Substitutions in a minibinder against a DUF2853 domain-containing protein

The binder covered a largely helical surface of the target, a DUF2853 domain-containing protein. The site took in the basic N-terminal end, a mostly nonpolar patch around a proline, a loop bearing aspartates, and a helical stretch of mixed charge. All structures and binding effects described here were computed, and none was measured.

Target sequence: MGKRDDLIAKYAEDLSTKCGVTPDMALLTKVTIGCGPAIYDADASTVAGSSVSELETVKEKFLIKKLGLADGPELMAAIETAIETYGKSERHKYRAVVYYLLVKHFGKEAVYG

Starting binder, 65 residues: QPDDSFTRLEILNAIDSIYEEMQAYLNQKEIDEVYDEVWEKAEGRKSFLLKMQIFREVFARKAKQ

Predicted complex (target, then binder):
């Protein structure tokens, strides 16, 4: 079992037990691959929910650039909702889980084929 | 001794930049092979700067195969 598969299992557990979402494993796998090797770095693999600059990076690099969404107030609102869904006190908010929640929120599964 | 004062966003941006660059030349299987070799050479404890140097070296070799 590869290192990415171990992480995907951890992300699926977080979605189920912390976010209250039954994970679509095919989508989660594709989202995780899309994050690339950032998933293996302790800093790049997580999103600091209290950091405005980190949330703005999610907006610019993921929602706008990857998902093709137009800029607007609904983008940051959705990111804040995803952070709240995970739990504000959760110390390790994995980037792949945050991204998965956002893909589902905006109905952008088709980006991943 | 390597400098580990990079911010979280600097680390993310550097890794993302290398991933985008690799995707221009390599398929996902080849990219996974690059990272597996980098992980072996880094032994999981090397500084971020050294990890990025290892990435660059491994990627340059793989892109020429």

Each design was compared with its parent, the best design up to that point.

1. The Asp32→Gly variant's predicted grip on the target was far looser than before. In the parent, Asp32 on the binder's second helix formed a salt bridge with target Arg4; with glycine, the binder could not be placed reliably on the target. Glycine removes the charge and also tends to destabilize helices, so either effect may have contributed. Asp32 was kept.

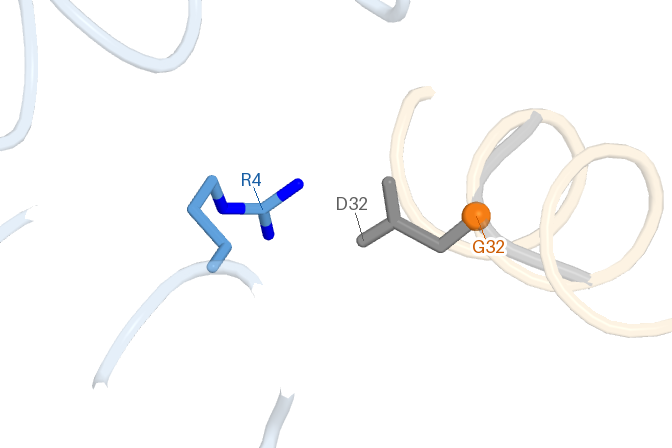
Binder Asp32→Gly near target Arg4, with the variant laid onto the parent's pose, the old side chain gray, the new residue orange and the target blue. Only one of the repeated predictions is pictured each time, with dashes for its possible hydrogen bonds; a bond that most other predictions lack is treated as absent in the text.

2. The first-helix substitution Glu20→Leu left predicted binding about as it was. Neither the glutamate nor the leucine made lasting contact with the target in this comparison, which probably explains why exchanging a charge for a hydrophobic group mattered so little. The starting design remained the parent.

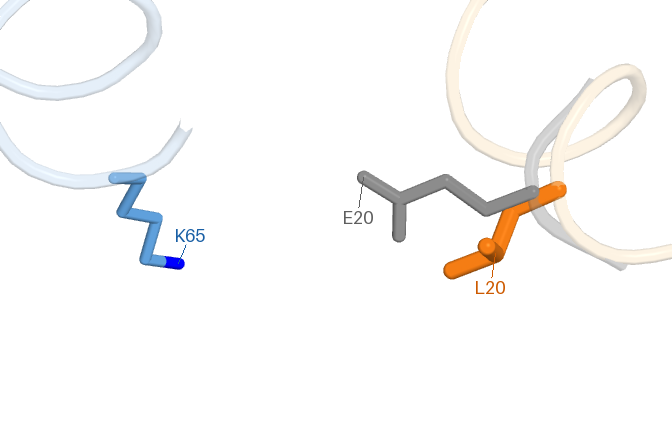
Binder Glu20→Leu, shown with target Lys65.

3. Once Ile11→Arg and Tyr19→Met were made together in the first helix, expected binding fell far below the parent's. Arg11 still lay against target Asp43 and added a salt bridge to it. Binder Tyr19, however, had hydrogen-bonded to the backbone of target Ile33 and covered Cys35, Gly36 and Pro37, whereas methionine reached only Pro37. Binder Gln28 also lost touch with target Ile33, though some packing was gained elsewhere. Losing the ring and its hydrogen bond seemed the likelier cause, but this pair alone could not establish that. Neither substitution was kept.

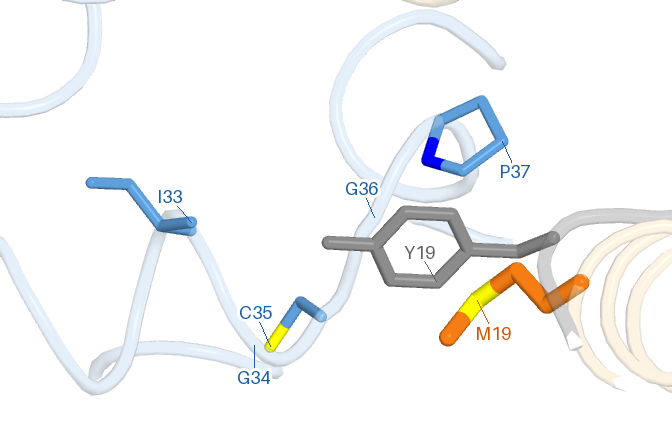
Binder Tyr19→Met, shown with target Ile33 through Pro37.

4. Modeling suggested that, upon Ile11→Lys, the binder gained affinity for the target. Isoleucine had set a purely nonpolar side chain against Asp43 in the target's acidic loop. Lysine preserved that packing and added a salt bridge, a plausible source of the gain. Elsewhere, binder Phe55 on the third helix met target Pro37, while binder Arg8 lost its hydrogen bond to the backbone of target Asp43. This design became the parent.

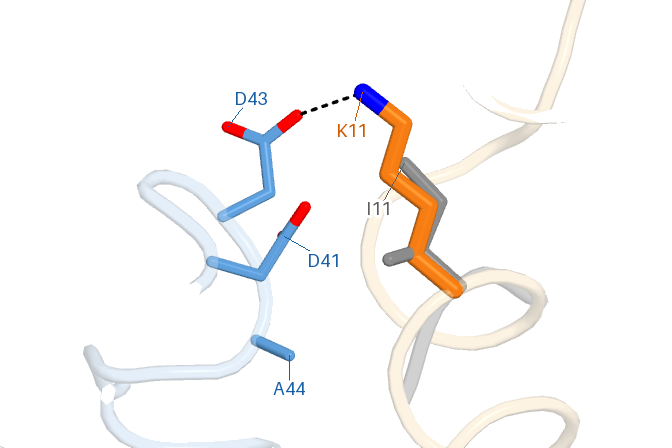
Binder Ile11→Lys, shown with target Asp41, Asp43 and Ala44.

5. Ile15→Leu, in the first helix, yielded a binder predicted to grip the target more firmly than its parent. Both isomers rested against target Pro37, Ala38 and Asp41, and binder Tyr19 merely exchanged a contact with target Cys35 for one with Gly34. The contacts therefore did not explain the gain, although leucine's different branching may have suited the patch or the helix better. Leu15 was carried forward alongside Lys11.

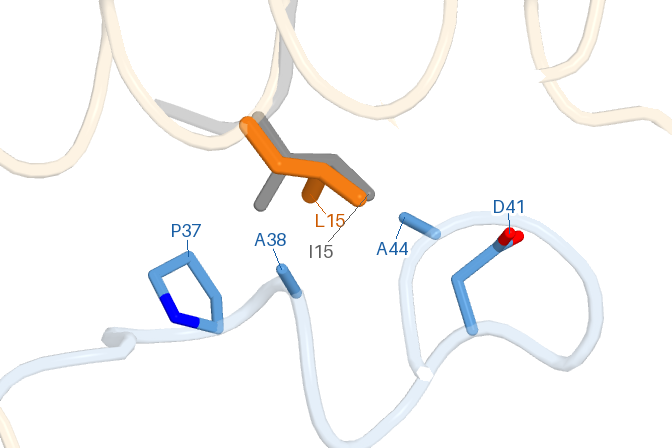
Binder Ile15→Leu, shown with target Pro37, Ala38, Asp41 and Ala44.

6. The paired substitutions Arg8→Asn and Tyr35→Val weakened predicted binding. From the first helix, Arg8 had formed salt bridges with target Asp43 and Glu54 and hydrogen bonds with the backbone and side chain of Thr46. The shorter, neutral asparagine retained only the packing against Asp43. On the second helix, Val35 still touched target Pro37 and Tyr40, while binder Trp39 lost contact with target Lys3. The missing polar network was a likely cause, though the smaller side chain at 35 may have shared the cost. The parent stood.

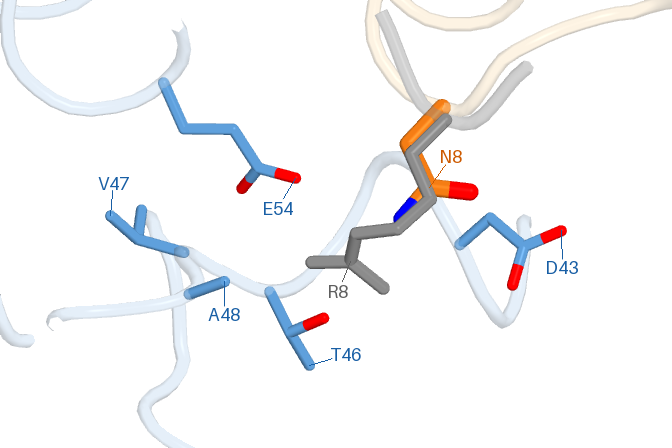
Binder Arg8→Asn, shown with target residues including Asp43, Thr46 and Glu54.

7. With Leu15→Glu in place, binding was expected to decrease sharply relative to the parent. Glutamate kept the contact with target Ala38 but gave up Pro37 and brought a negative charge close to Asp41. Repulsion and lost nonpolar packing probably acted together, and a new salt bridge between binder Lys51 and target Asp41 did not make up for them. Leu15 stayed.

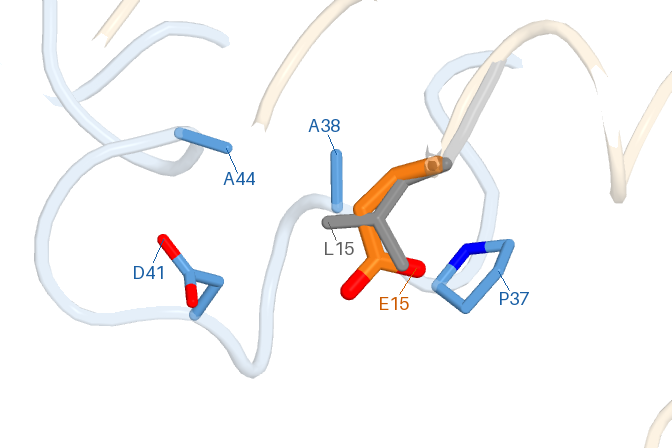
Binder Leu15→Glu, shown with target Pro37, Ala38, Asp41 and Ala44.

8. Modeling indicated that the binder lost affinity upon Tyr35→Asp. The tyrosine had spanned target Pro37 and Tyr40, but aspartate reached only Tyr40. A short, charged side chain was presumably a poor replacement for a ring over this largely nonpolar surface. The substitution was dropped.

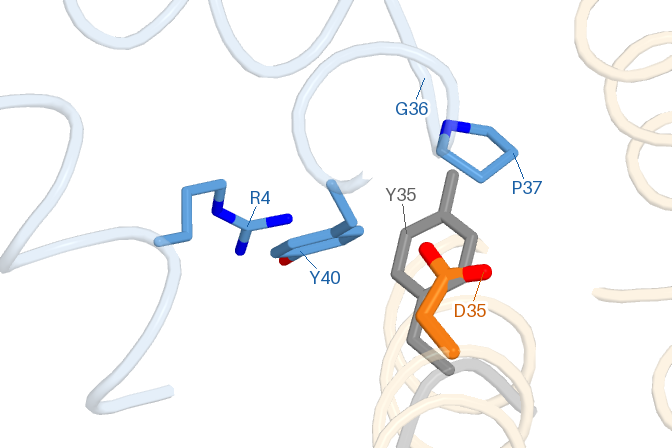
Binder Tyr35→Asp, shown with target Arg4, Gly36, Pro37 and Tyr40.

9. Lys11→Arg gave a binder predicted to hold the target about as firmly as the parent did. Arginine maintained the packing and salt bridge with target Asp43 and also paired with Asp41, to no evident benefit. Either long, positive side chain appeared to suit this loop, which pointed further toward Tyr19→Met as the liability in design 3. Lys11 was retained.

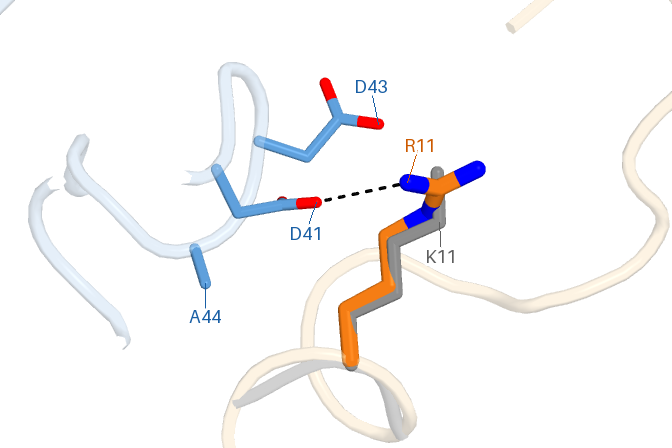
Binder Lys11→Arg, shown with target Asp41, Asp43 and Ala44.

10. For the variant combining Tyr35→His and Trp39→Leu in the second helix, the modeled grip was not appreciably tighter or looser than before. His35 sat against target Pro37 and Tyr40 as tyrosine had, and Leu39 took over tryptophan's contacts with target Lys3 and Tyr40. A salt bridge that binder Glu20 made with target Lys65 in this parent was lost. The smaller side chains seemed adequate to preserve the packing, but the parent was not replaced.

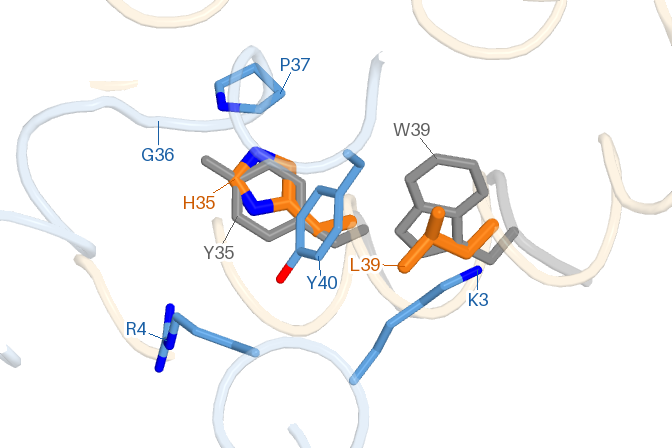
Binder Tyr35→His and Trp39→Leu, shown with target residues including Lys3, Pro37 and Tyr40.

11. The helix substitution Trp39→Leu, together with the loop substitution Arg45→Ile, strengthened predicted binding. Leucine again met target Lys3 and Tyr40, the same partners as tryptophan, and binder position 45 had no persistent target contact before or after. The contacts offered no explanation, and since neither substitution was tried alone, neither could take the credit. Both passed into the new parent.

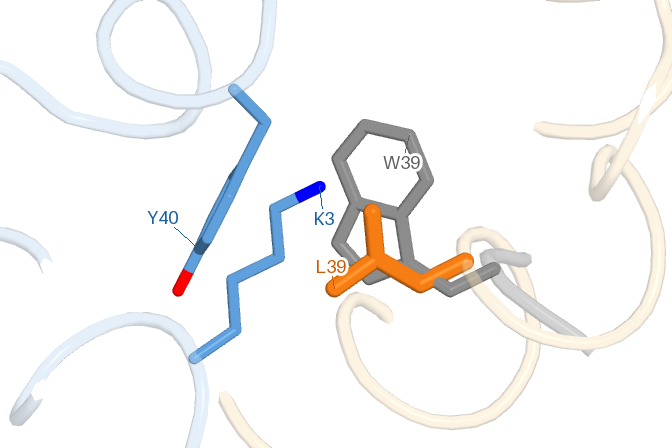
Binder Trp39→Leu, shown with target Lys3 and Tyr40.

12. Once Arg8→Phe and Phe55→Val were introduced, binding was expected to decrease. Phe8 lay against target Ala44, Glu54 and Arg95 but could not reproduce arginine's salt bridges or hydrogen bonds, and Val55 no longer reached target Pro37. Binder Leu9 also came away from target Ser53, Glu54 and Thr57, while binder Leu12 picked up target Lys61. With losses at both substituted positions, the cost could not be assigned to either one. The pair was discarded.

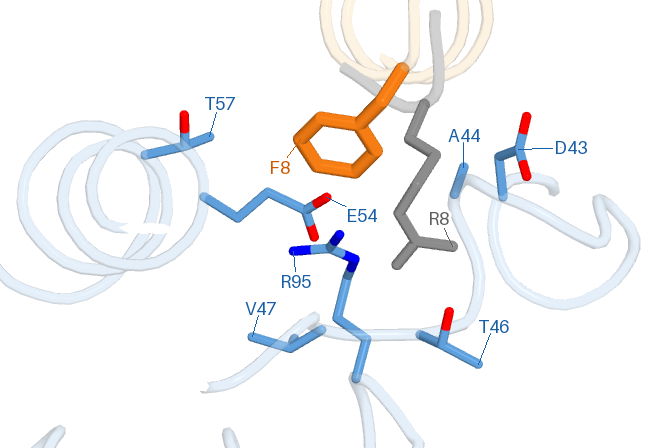
Binder Arg8→Phe, shown with target residues including Asp43, Ala44, Thr46, Glu54 and Arg95.

13. In the modeling, the binder roughly retained its affinity upon Asp36→Val. This second-helix position touched target Met1 with either side chain, although binder Asp32 lost its own contact with Met1. The starting design's salt bridge from Asp36 to target Lys3 was already absent in the parent, so the charge probably had little to contribute. Asp36 was left in place.

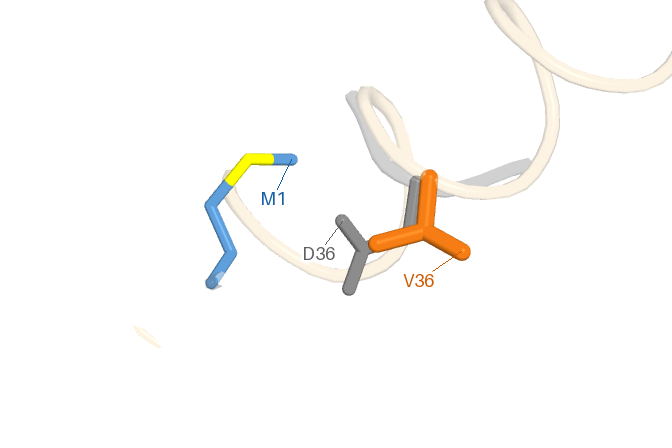
Binder Asp36→Val, shown with target Met1.

14. Leu12→Glu with Asp32→Trp yielded a binder predicted to grip far less firmly than the parent. On the first helix, Leu12 had nestled against target Ala44 and Arg95; glutamate gained a salt bridge to Arg95 but lost Ala44. Trp32 spread over target Arg4, Ile33, Ile39 and Tyr40, giving up aspartate's salt bridge to Arg4 and its contact with Met1. The lost bridge echoed design 1, but taking Glu12 partly out of water may also have been costly. Neither substitution was adopted.

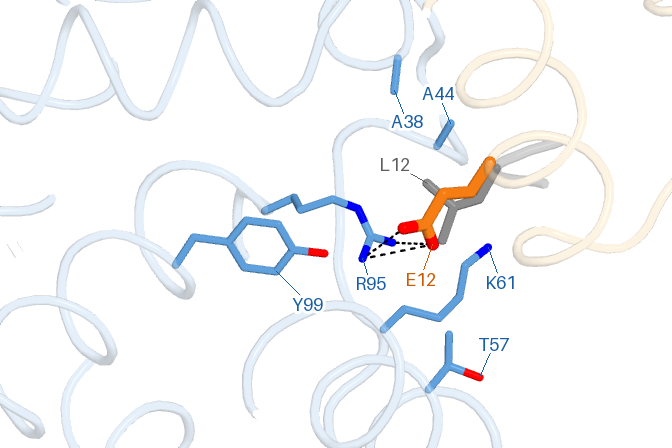
Binder Leu12→Glu, shown with target residues including Ala44, Lys61 and Arg95.

15. The combination of Arg8→Asn and Leu39→Arg weakened computed binding. As in design 6, Asn8 touched target Asp43 without arginine's polar links to Asp43, Thr46 and Glu54. Arg39 lost leucine's contact with target Tyr40 and remained beside Lys3, itself positively charged. That both Asn8 designs fared worse suggested a need for arginine, although each carried another substitution. The parent was unchanged.

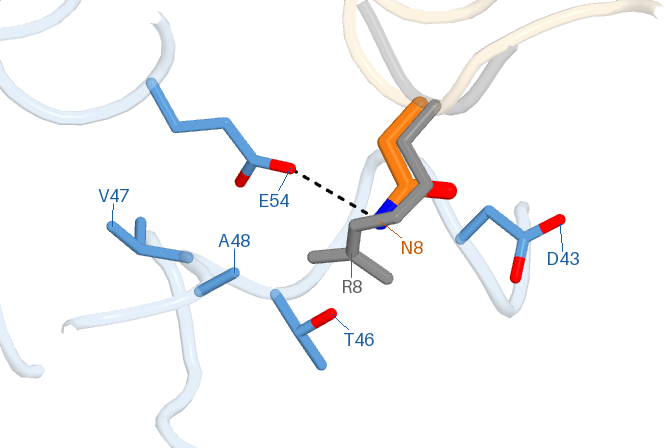
Binder Arg8→Asn, shown with target Asp43, Thr46, Val47, Ala48 and Glu54.

16. The Asn13→Thr variant's predicted grip was much the same as before. Asn13, on the first helix, had hydrogen-bonded to target Lys61, which threonine only grazed. That bond appeared dispensable, perhaps because binder Asp16 already engaged the same lysine through a salt bridge. Asn13 was kept.

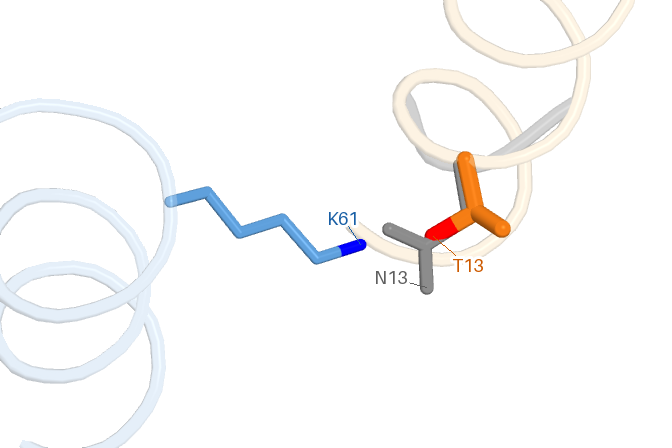
Binder Asn13→Thr, shown with target Lys61.

17. With Arg8→His and Asp32→Leu together, binding was expected to fall far below the parent's. The variant had no dependable bound arrangement, so its new contacts could not be read. Histidine is shorter than arginine and mostly neutral, making it an unlikely bridge between target Asp43 and Glu54, and leucine has no charge to pair with target Arg4. The binder had probably lost polar anchors on both helices, and the pair was not kept.

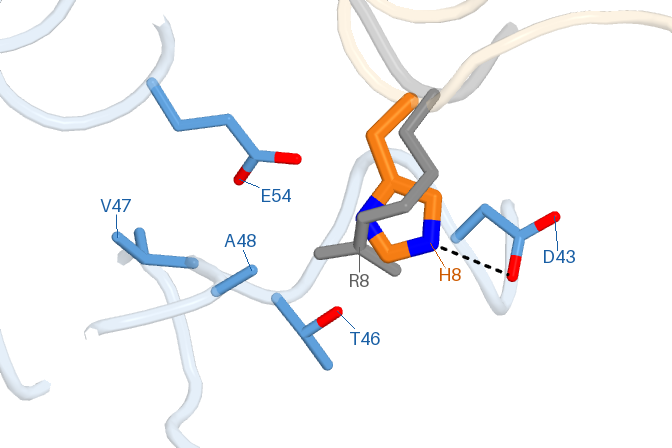
Binder Arg8→His, shown with target residues including Asp43, Thr46 and Glu54.

18. Modeling suggested that, upon Tyr19→Trp, the binder kept about the same affinity. Tryptophan covered target Gly34, Gly36 and Pro37 as tyrosine had, with its hydrogen bond going to the backbone of Gly34 instead of Ile33. Both side chains offer a flat ring and a hydrogen-bond donor, which may be what methionine lacked in design 3. Tyr19 remained.

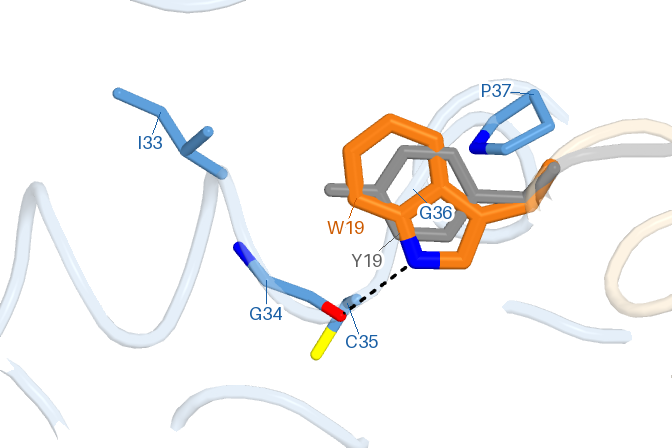
Binder Tyr19→Trp, shown with target Ile33 through Pro37.

The best design overall was design 11, carrying Ile11→Lys, Ile15→Leu, Trp39→Leu and Arg45→Ile. Its predicted binding was far better than the starting design's, and its interface was modeled with confidence.

Final binder: QPDDSFTRLEKLNALDSIYEEMQAYLNQKEIDEVYDEVLEKAEGIKSFLLKMQIFREVFARKAKQ

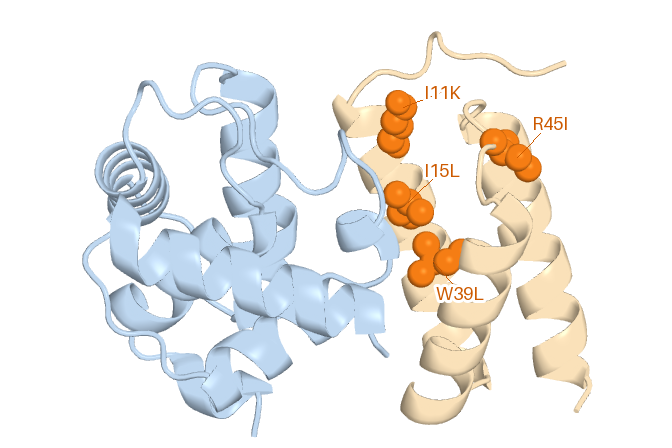
The whole final complex, with the target pale blue, the binder pale orange and the side chains that differ from the start as orange spheres.

Against this target, the predictions favored complementary charges on either side of a nonpolar patch. The target's acidic loop was best met by arginine at binder position 8, reaching target Asp43, Thr46 and Glu54, and by lysine or arginine at 11. Aspartate at binder position 32 suited target Arg4, and every design without it was predicted to bind far worse. The case for Arg8 was consistent but less direct, since it was never substituted alone.

Around target Pro37, the predictions favored leucine at binder position 15, an aromatic hydrogen-bond donor at 19, and a ring at 35, where histidine was tolerated alongside Leu39. Binder Leu12 and Phe55 appeared worth preserving, and Leu39 and Ile45 worth keeping together, though all of these rested on paired substitutions. Binder positions 13, 20 and 36 each tolerated the one replacement tried. The clearest things to avoid were acidic side chains at 15 or 35 and removal of the charges at 8 or 32, even in exchange for a large hydrophobic group that touched new parts of the target.